# Side-chain replacements in a nanobody against a ribonuclease P protein

The target was the protein component of ribonuclease P from a Flavobacteriales bacterium. Ribonuclease P is the enzyme that trims the 5′ leader from precursor transfer RNAs.

The site centred on a helical stretch of the target, running from hydrophobic Val60, Ile64 and Met68 to charged Arg67, Lys70, Glu71 and Arg74. Lys6 and Arg9, near the amino terminus, lay at one edge. All structures and binding effects described here came from computation, with none measured in the laboratory.

Target sequence: MFSFHKQERLNNKKRINKLFRSGKFFSQEPFQIYWLETKQEKNIIELLVSVPKKNIKFAVNRNIIKRMVKEAYRLNKKALQEQVNREKKSFSVAIIYMNNKIPSYLYVEKKIKLILERFTTII

Starting nanobody, a VHH of 117 residues: QVQLQESGGGLVQAGGSLRLSCKASGILLSLYETTWYRQAPGKERELVALIDTKGDAGTVDSVKGRFTISRDNVQNTVYLEMNNLKPEDTAVYYCNAKNEARDEDYWGQGTQVTVSS

Co-folded model of the target and the binder:
């Protein structure tokens, strides 16, 4: 069962600020990804999904996109989480949606899989 | 104890309509972001429609113009009005109520919708 638990949410303001200030980044259209290794007792990935207002005007539509990304992550995170556990590392990650249209779930899942595969190779 | 109960599913011919209900007890749906999901046999669960705490509603593109989500705060019920149904809409439909700030995430048991060609 692939779950997205409370402890996987990046919601600490100081850690979020550090991620954007000091984190590494790459692009996988339609997303931009920031990531930073963190020092935590748990071997965990904390995830923030952001959909900027300038791209998607209405909050309900931003939440639809956020839900799609979180679901794609939840269903495809197994290999990455196992690697993080084996290597005893922790990360903060932000996935930012850069397009101005509501995507299909299949498109989102395809791109999230590519993002997670790339993470597996760079961490 | 929180309970979400879906109802209104059934068998309908293509082009027909159904209205699903998600009635809540133990919470006020006006304080939750409420979402309809569906899951077809052998497929992953997918988001269909969302209504936020302000009452603003949206749908995924595949059902845009055919499905409408709404909330009745007096009845404490969220609806999914489904029109011009197609065989590909056949699935179990689930109601989800979420309050992220309180770390609350509730699911109903689902209601079957079957659309015959």
């Amino acid at each position: 069962m692939f779950s997205f638990h409370k402890q996987e949410r990046l919601n600490n303001k100081k850690r979020i600020n550090k991620l954007f200030r000091s984190g590494k980044f790459f692009s996988q259209e339609p997303f931009q990804i920031y990531w930073l290794e963190t020092k935590q007792e748990k071997n965990i990935i904390e995830l923030l999904v952001s959909v900027p207002k300038k791209n998607i005007k209405f909050a309900v539509n931003r939440n639809i996109i956020k839900r799609m990304v979180k679901e794609a992550y939840r269903l495809n995170k197994k290999a990455l989480q196992e690697q993080v556990n084996r290597e005893k590392k922790s990360f903060s990650v932000a996935i930012i949606y850069m397009n101005n249209k509501i995507p299909s779930y299949l498109y989102v899942e395809k791109k999230i899989k590519l993002i997670l595969e790339r993470f597996t190779t760079i961490i | 104890q929180v309970q979400l109960q879906e109802s209104g599913g059934g068998l309908v011919q293509a082009g027909g309509s159904l209205r699903l209900s998600c009635k809540a007890s133990g919470i006020l749906l006006s304080l939750y972001e409420t979402t309809w999901y569906r899951q077809a046999p052998g497929k992953e669960r997918e988001l269909v429609a969302l209504i936020d705490t302000k009452g603003d509603a949206g749908t995924v593109d595949s059902v845009k113009g055919r499905f409408t989500i709404s909330r009745d705060n007096v009845q404490n019920t969220v609806y999914l009005e489904m029109n011009n149904l197609k065989p590909e809409d056949t699935a179990v439909y689930y109601c989800n109520a979420k309050n992220e700030a309180r770390d609350e995430d509730y699911w109903g048991q689902g209601t079957q919708v079957t659309v015959s060609s």

Residues are numbered sequentially along each chain, without an antibody numbering scheme. Each mutant was made from and compared with the reference, meaning the best design up to that point. Replacements are always in the nanobody, whose binding loops are called CDR1, CDR2 and CDR3.

## 1. Asn96Arg

The replacement Asn96Arg in CDR3 was predicted to impair binding severely. Asn96 had formed a hydrogen bond with target Arg67, whereas the mutant could not be placed on the target with confidence. The nanobody's Lys98 already lay against Arg67, so another positive charge may have been too much for this region. The starting design remained the reference.

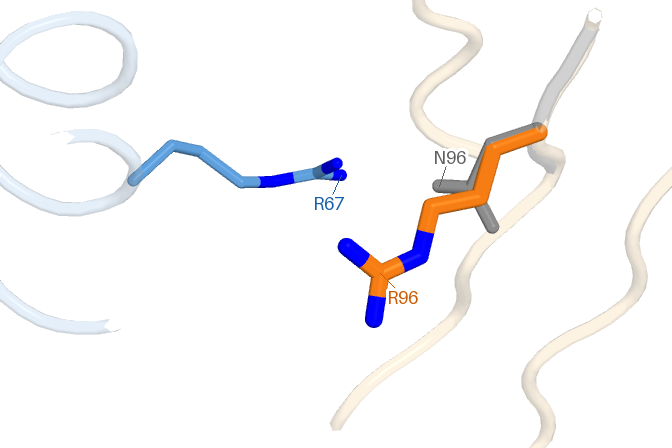
Asn96Arg beside target Arg67, with the mutant laid onto the earlier pose, the old side chain in gray, the new in orange and the target in blue. The close-ups each come from a single predicted structure, whose polar contacts are dashed; the text goes by what most predictions agree on, which may be fewer bonds.

## 2. Asn96Arg and Lys98Leu

With Asn96Arg and Lys98Leu together, computed binding went up sharply. Arg96 formed a salt bridge with target Glu71, although it also lay near the positive Arg67 and Arg74. Leu98 rested against Arg67 as the lysine had, but without a repelling charge. The nanobody shifted, its Glu100 gaining a salt bridge with Arg67 while its Glu33 and Thr35 lost hydrogen bonds to the target.

This mutant differed from the first only at position 98, so leucine there rescued the design carrying Arg96, probably by relieving crowded positive charge. Leu98 was not tested without Arg96. Both replacements entered the reference.

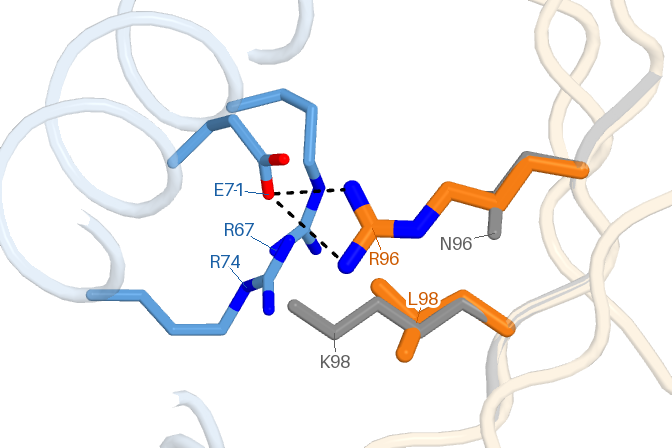
Asn96Arg and Lys98Leu with target Arg67, Glu71 and Arg74, the old binder laid onto the new pose.

## 3. Leu98Ile and Glu100Lys

The CDR3 mutant carrying Leu98Ile and Glu100Lys scored far below the reference. Leu98 had lain against target Arg67, and Glu100 had made salt bridges with Arg67 and Lys70 and a backbone hydrogen bond to Arg9. No reliable complex emerged for the mutant. Reversing a charge among these basic residues was the likelier cause, though isoleucine's different branching could have contributed. Neither replacement was kept.

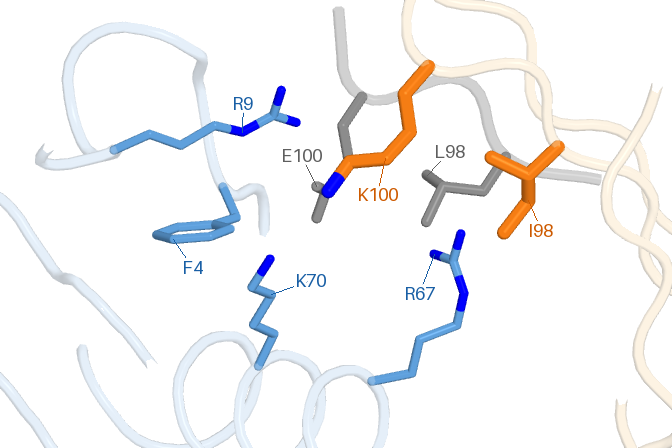
Glu100Lys and Leu98Ile near target Phe4, Arg9, Arg67 and Lys70.

## 4. Glu100Thr

Glu100Thr lowered computed binding. Threonine preserved the backbone hydrogen bond to target Arg9 but, being short and neutral, could not replace the salt bridges with Arg67 and Lys70. The pose moved, and the nanobody's Arg96 lost its bridge to target Glu71. New packing by Leu47 and Leu50 on the target's hydrophobic patch evidently did not compensate. This single replacement pointed to the value of an acidic side chain at position 100, and glutamate stayed.

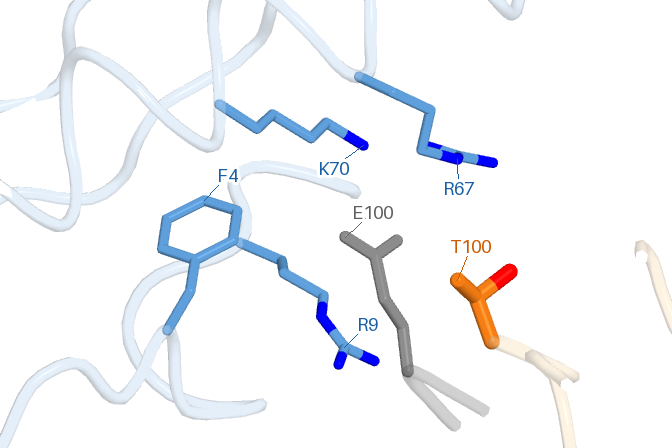
Glu100Thr with target Phe4, Arg9, Arg67 and Lys70.

## 5. Leu50Gln and Asp56Tyr

Combining Leu50Gln and Asp56Tyr in CDR2 brought a large fall in computed binding. Leu50 had packed against target Ile64 and Asp56 against target Val60, but the mutant's position was too uncertain to assign contacts. Glutamine may have put a polar amide on a nonpolar surface, or tyrosine may have been too bulky. The two effects could not be separated, and the reference stood.

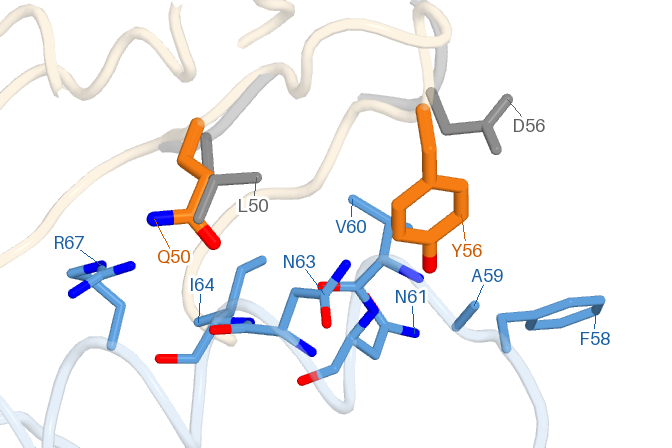
Leu50Gln and Asp56Tyr laid onto the earlier pose, near target Val60, Asn63, Ile64 and Arg67.

## 6. Arg96Lys and Asp105Phe

The pair Arg96Lys and Asp105Phe, both in CDR3, was predicted to impair binding. Arg96 had bridged to target Glu71, but Lys96 found no lasting partner. Position 105 stayed peripheral, with aspartate grazing target Arg74 and phenylalanine grazing Ser3. Arginine's longer reach and broad guanidinium group may have mattered beyond its charge, although removing an acid at 105 could also have been costly. Both replacements were discarded.

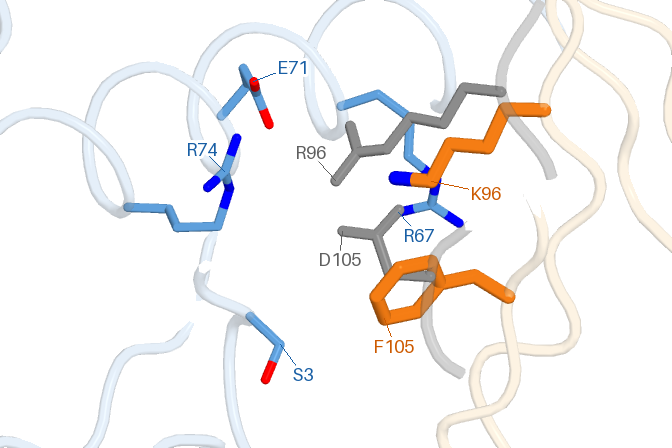
Arg96Lys and Asp105Phe with target Ser3, Arg67, Glu71 and Arg74.

## 7. Asp103Glu

Computed binding went up with Asp103Glu, which lengthened a CDR3 side chain by one methylene group. Aspartate had touched target His5, hydrogen-bonded to the backbone of Lys6 and formed a salt bridge with Arg9. Glutamate kept the hydrogen bond and packed against Lys6, giving up the other interactions. The extra length may have allowed a more relaxed fit, but the contacts alone did not explain the gain. Glu103 was carried forward.

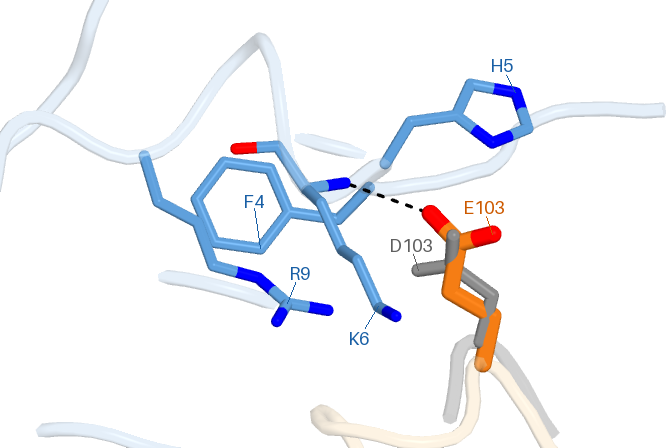
Asp103Glu beside target Phe4, His5, Lys6 and Arg9.

## 8. Leu50Ile and Ala57Leu

Leu50Ile with Ala57Leu sent computed binding down steeply. Leu50 had lain against target Asn63 and Ile64, while Ala57 had only brushed target Val60. The mutant gave no dependable binding arrangement. Both new side chains were hydrophobic, which suggested a problem of shape: isoleucine branches next to the backbone, and leucine needs much more room than alanine. Either could have disturbed CDR2, and neither was retained.

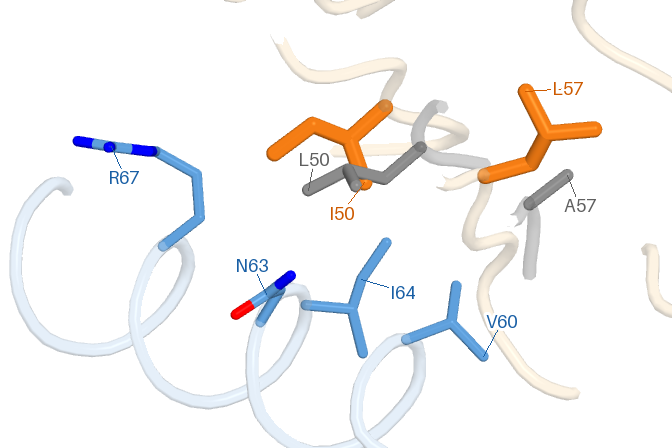
Leu50Ile and Ala57Leu near target Val60, Asn63, Ile64 and Arg67.

## 9. Gly58Ala

The CDR2 replacement Gly58Ala was predicted to improve binding. Glycine had made only glancing contact with the target, whereas alanine packed against its Val60 and Ile64. The nanobody's framework also gained contacts, with Leu47 and its own Val60 meeting target Ile64, and Tyr37 meeting Glu71. The added methyl group probably filled a small gap over the hydrophobic patch. This mutant became the reference.

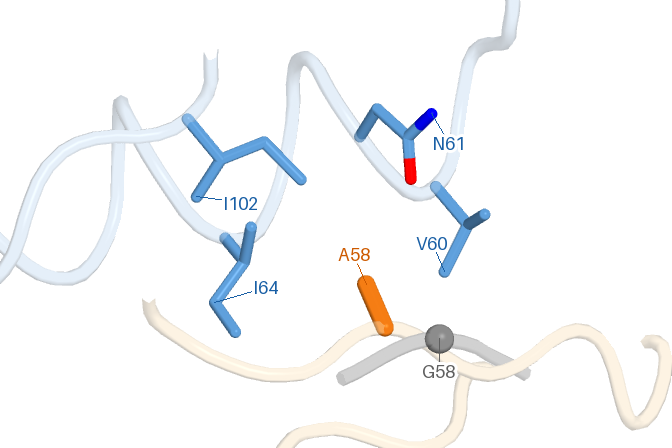
Gly58Ala with target Val60, Asn61, Ile64 and Ile102.

## 10. Leu50Asp and Ala58Leu

When Leu50Asp was paired with Ala58Leu, computed binding dropped a long way. Leu50 had covered target Ile64 and Arg67, and Ala58 had fitted against target Val60 and Ile64. The mutant could not be positioned reliably. Although Arg67 was nearby, aspartate may have paid heavily for shedding water beside Ile64, and leucine may have overfilled the space that suited alanine. The reference was unchanged.

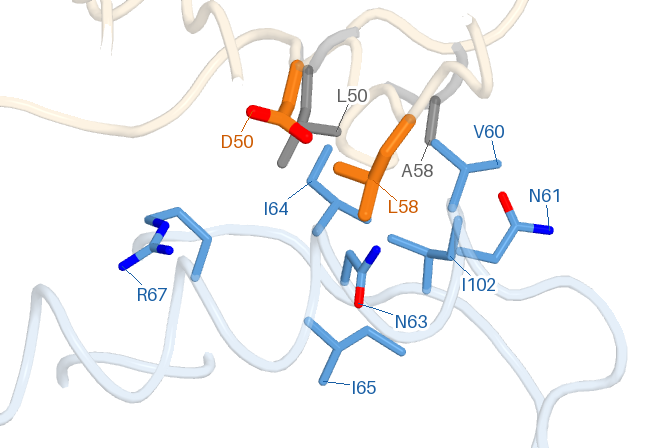
Ala58Leu and Leu50Asp laid onto the earlier pose, near target Val60, Asn63, Ile64 and Arg67.

## 11. Ala57Gly and Ala101Glu

The mutant with Ala57Gly in CDR2 and Ala101Glu in CDR3 scored above the reference. Position 57 remained at the fringe of the interface near target Val60, and position 101 kept its backbone hydrogen bond to target Lys6. With so little change in contacts, the cause was unclear. Glycine may have eased the loop's conformation, or glutamate may have been attracted to the basic surroundings. The two were adopted together.

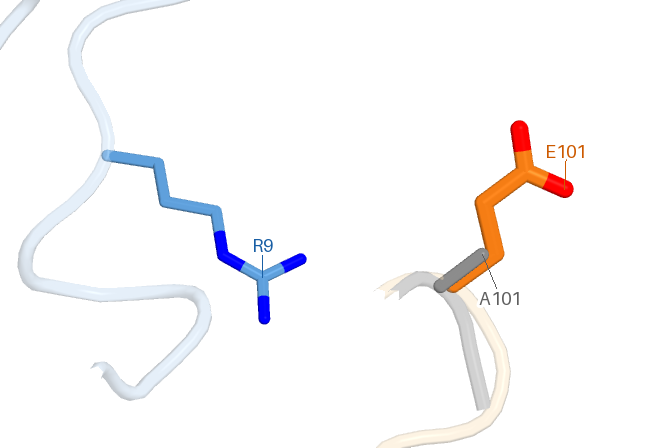
Ala101Glu near target Arg9.

## 12. Asn99Asp

Asn99Asp left computed binding essentially unchanged. Neither side chain at this CDR3 position made a persistent contact with the target. Adding negative charge was therefore not enough in itself, presumably because this acid had no partner within reach. The reference kept Asn99.

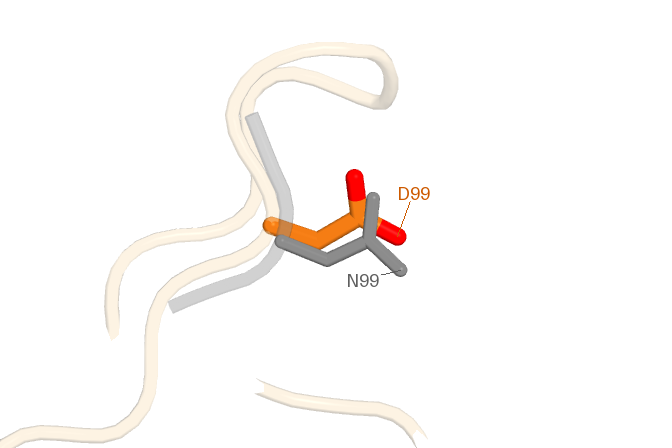
Asn99Asp, with no target residue close enough to be drawn.

## 13. Thr59Leu and Leu98Glu

Computed binding went down with Thr59Leu and Leu98Glu. In CDR2, position 59 only skimmed target Ile64 and Ile102 before and after. In CDR3, Glu98 exchanged leucine's packing on target Arg67 for a salt bridge. Meanwhile the nanobody's Val60 lost contact with target Ile64 and Met68, and its Asp61 lost a backbone hydrogen bond to Pro103. These losses may have outweighed the new bridge, but could not be traced to either replacement alone. Both were dropped.

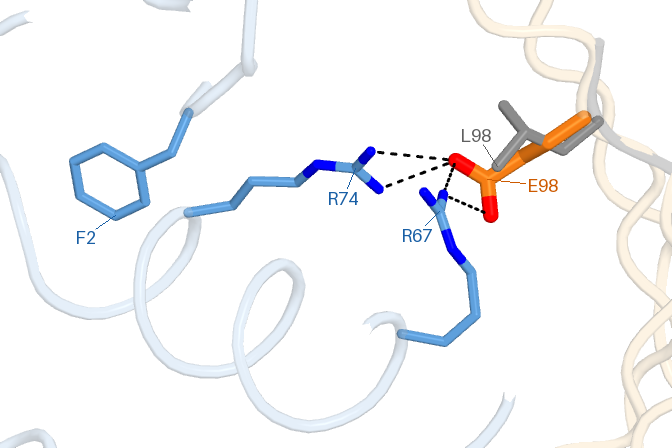
Leu98Glu with target Phe2, Arg67 and Arg74.

## 14. Asn99Asp and Glu103Tyr

Together, Asn99Asp and Glu103Tyr were predicted to impair binding greatly. Asp99 again had no stable partner. Tyr103 packed against target His5 and Lys6 but lacked glutamate's hydrogen bond to the Lys6 backbone. The nanobody's Arg45 and Glu101 gained salt bridges, while its Glu46 and Leu50 lost some packing. Since Asn99Asp alone had made little difference, tyrosine was the probable cause, suggesting that this basic edge preferred an acid to an aromatic ring. The reference was retained.

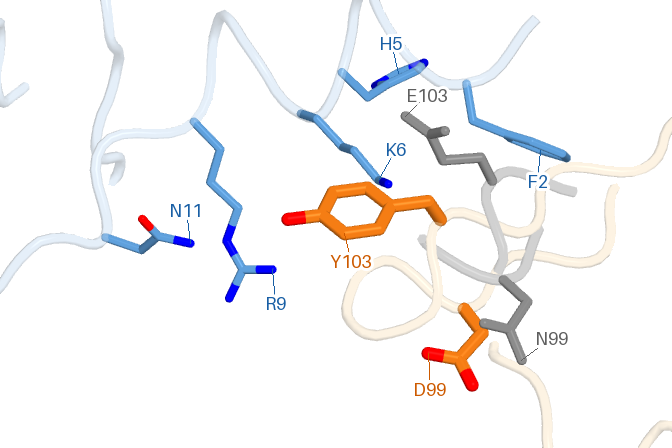
Glu103Tyr and Asn99Asp, with target His5, Lys6 and Arg9 among the residues drawn.

## 15. Leu50Tyr

On its own, Leu50Tyr scored below the reference. Leucine had packed against target Ile64 and Arg67, whereas tyrosine lay against Val60, Asn63 and Ile64. Nearby, the nanobody's Val60 parted from target Ile64, and its Asp61 from Ser104. The larger ring seemed to have found contacts of its own at the expense of its neighbours' fit. Leu50 stayed.

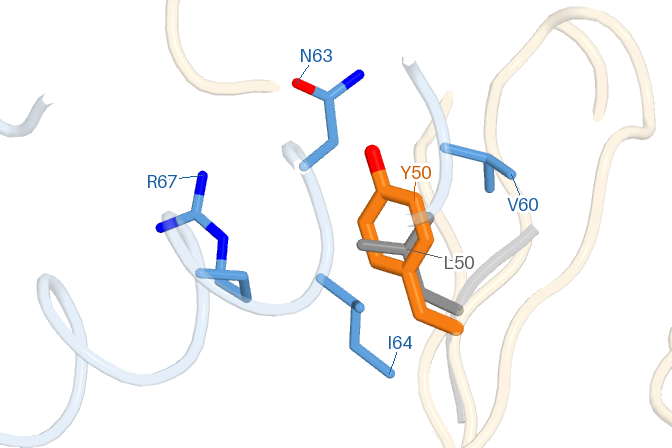
Leu50Tyr with target Val60, Asn63, Ile64 and Arg67.

## 16. Leu98Phe and Asp105Pro

Leu98Phe combined with Asp105Pro caused a marked decline in computed binding. Phenylalanine still lay against target Arg67, while proline lost aspartate's faint contact with the target's amino terminus. The nanobody's Arg96 no longer bridged to Glu71, and its Glu100 no longer packed against Arg67. Either the ring's bulk or proline's backbone constraint could have distorted CDR3. Neither replacement was kept.

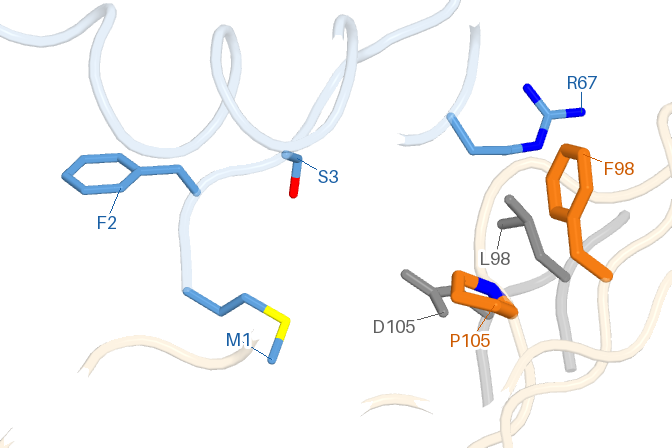
Leu98Phe and Asp105Pro with target Met1, Phe2, Ser3 and Arg67.

## The resulting design

The best design was mutant 11, which carried Ala57Gly, Gly58Ala, Asn96Arg, Lys98Leu, Ala101Glu and Asp103Glu. Its computed binding was far above that of the starting nanobody, and its interface was modelled with confidence.

Final sequence: QVQLQESGGGLVQAGGSLRLSCKASGILLSLYETTWYRQAPGKERELVALIDTKGDGATVDSVKGRFTISRDNVQNTVYLEMNNLKPEDTAVYYCRALNEEREEDYWGQGTQVTVSS

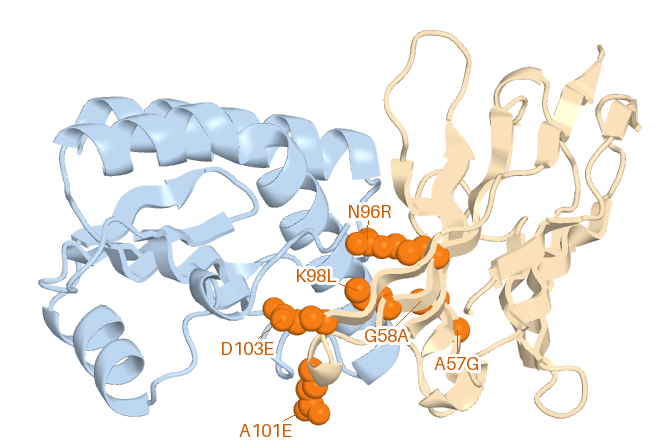
The whole final complex, with the target in pale blue, the nanobody in pale orange and side chains that differ from the start as orange spheres.

## What the target wanted from a binder

Over the target's Val60, Ile64 and Met68, the predictions favored closely fitted aliphatic side chains: the nanobody's Leu47, Leu50, Ala58 and Val60. Alanine did better than glycine at 58, and every mutant that replaced Leu50 scored lower, though only tyrosine was tested alone.

Around target Arg67, they favored neutral leucine at nanobody position 98, glutamate at 100 to bridge Arg67 and Lys70, and arginine at 96 to reach Glu71. The nanobody's Glu33 also paired with Arg67. At the target's Lys6, glutamate at 103 was preferred, while Glu101 was supported only in combination with Gly57.

The predictions argued against combining Arg96 with Lys98, removing the acid at 100 or 103, and putting bulky residues into the CDR2 contact surface. They favored charges placed next to a partner, provided the surrounding hydrophobic packing stayed intact.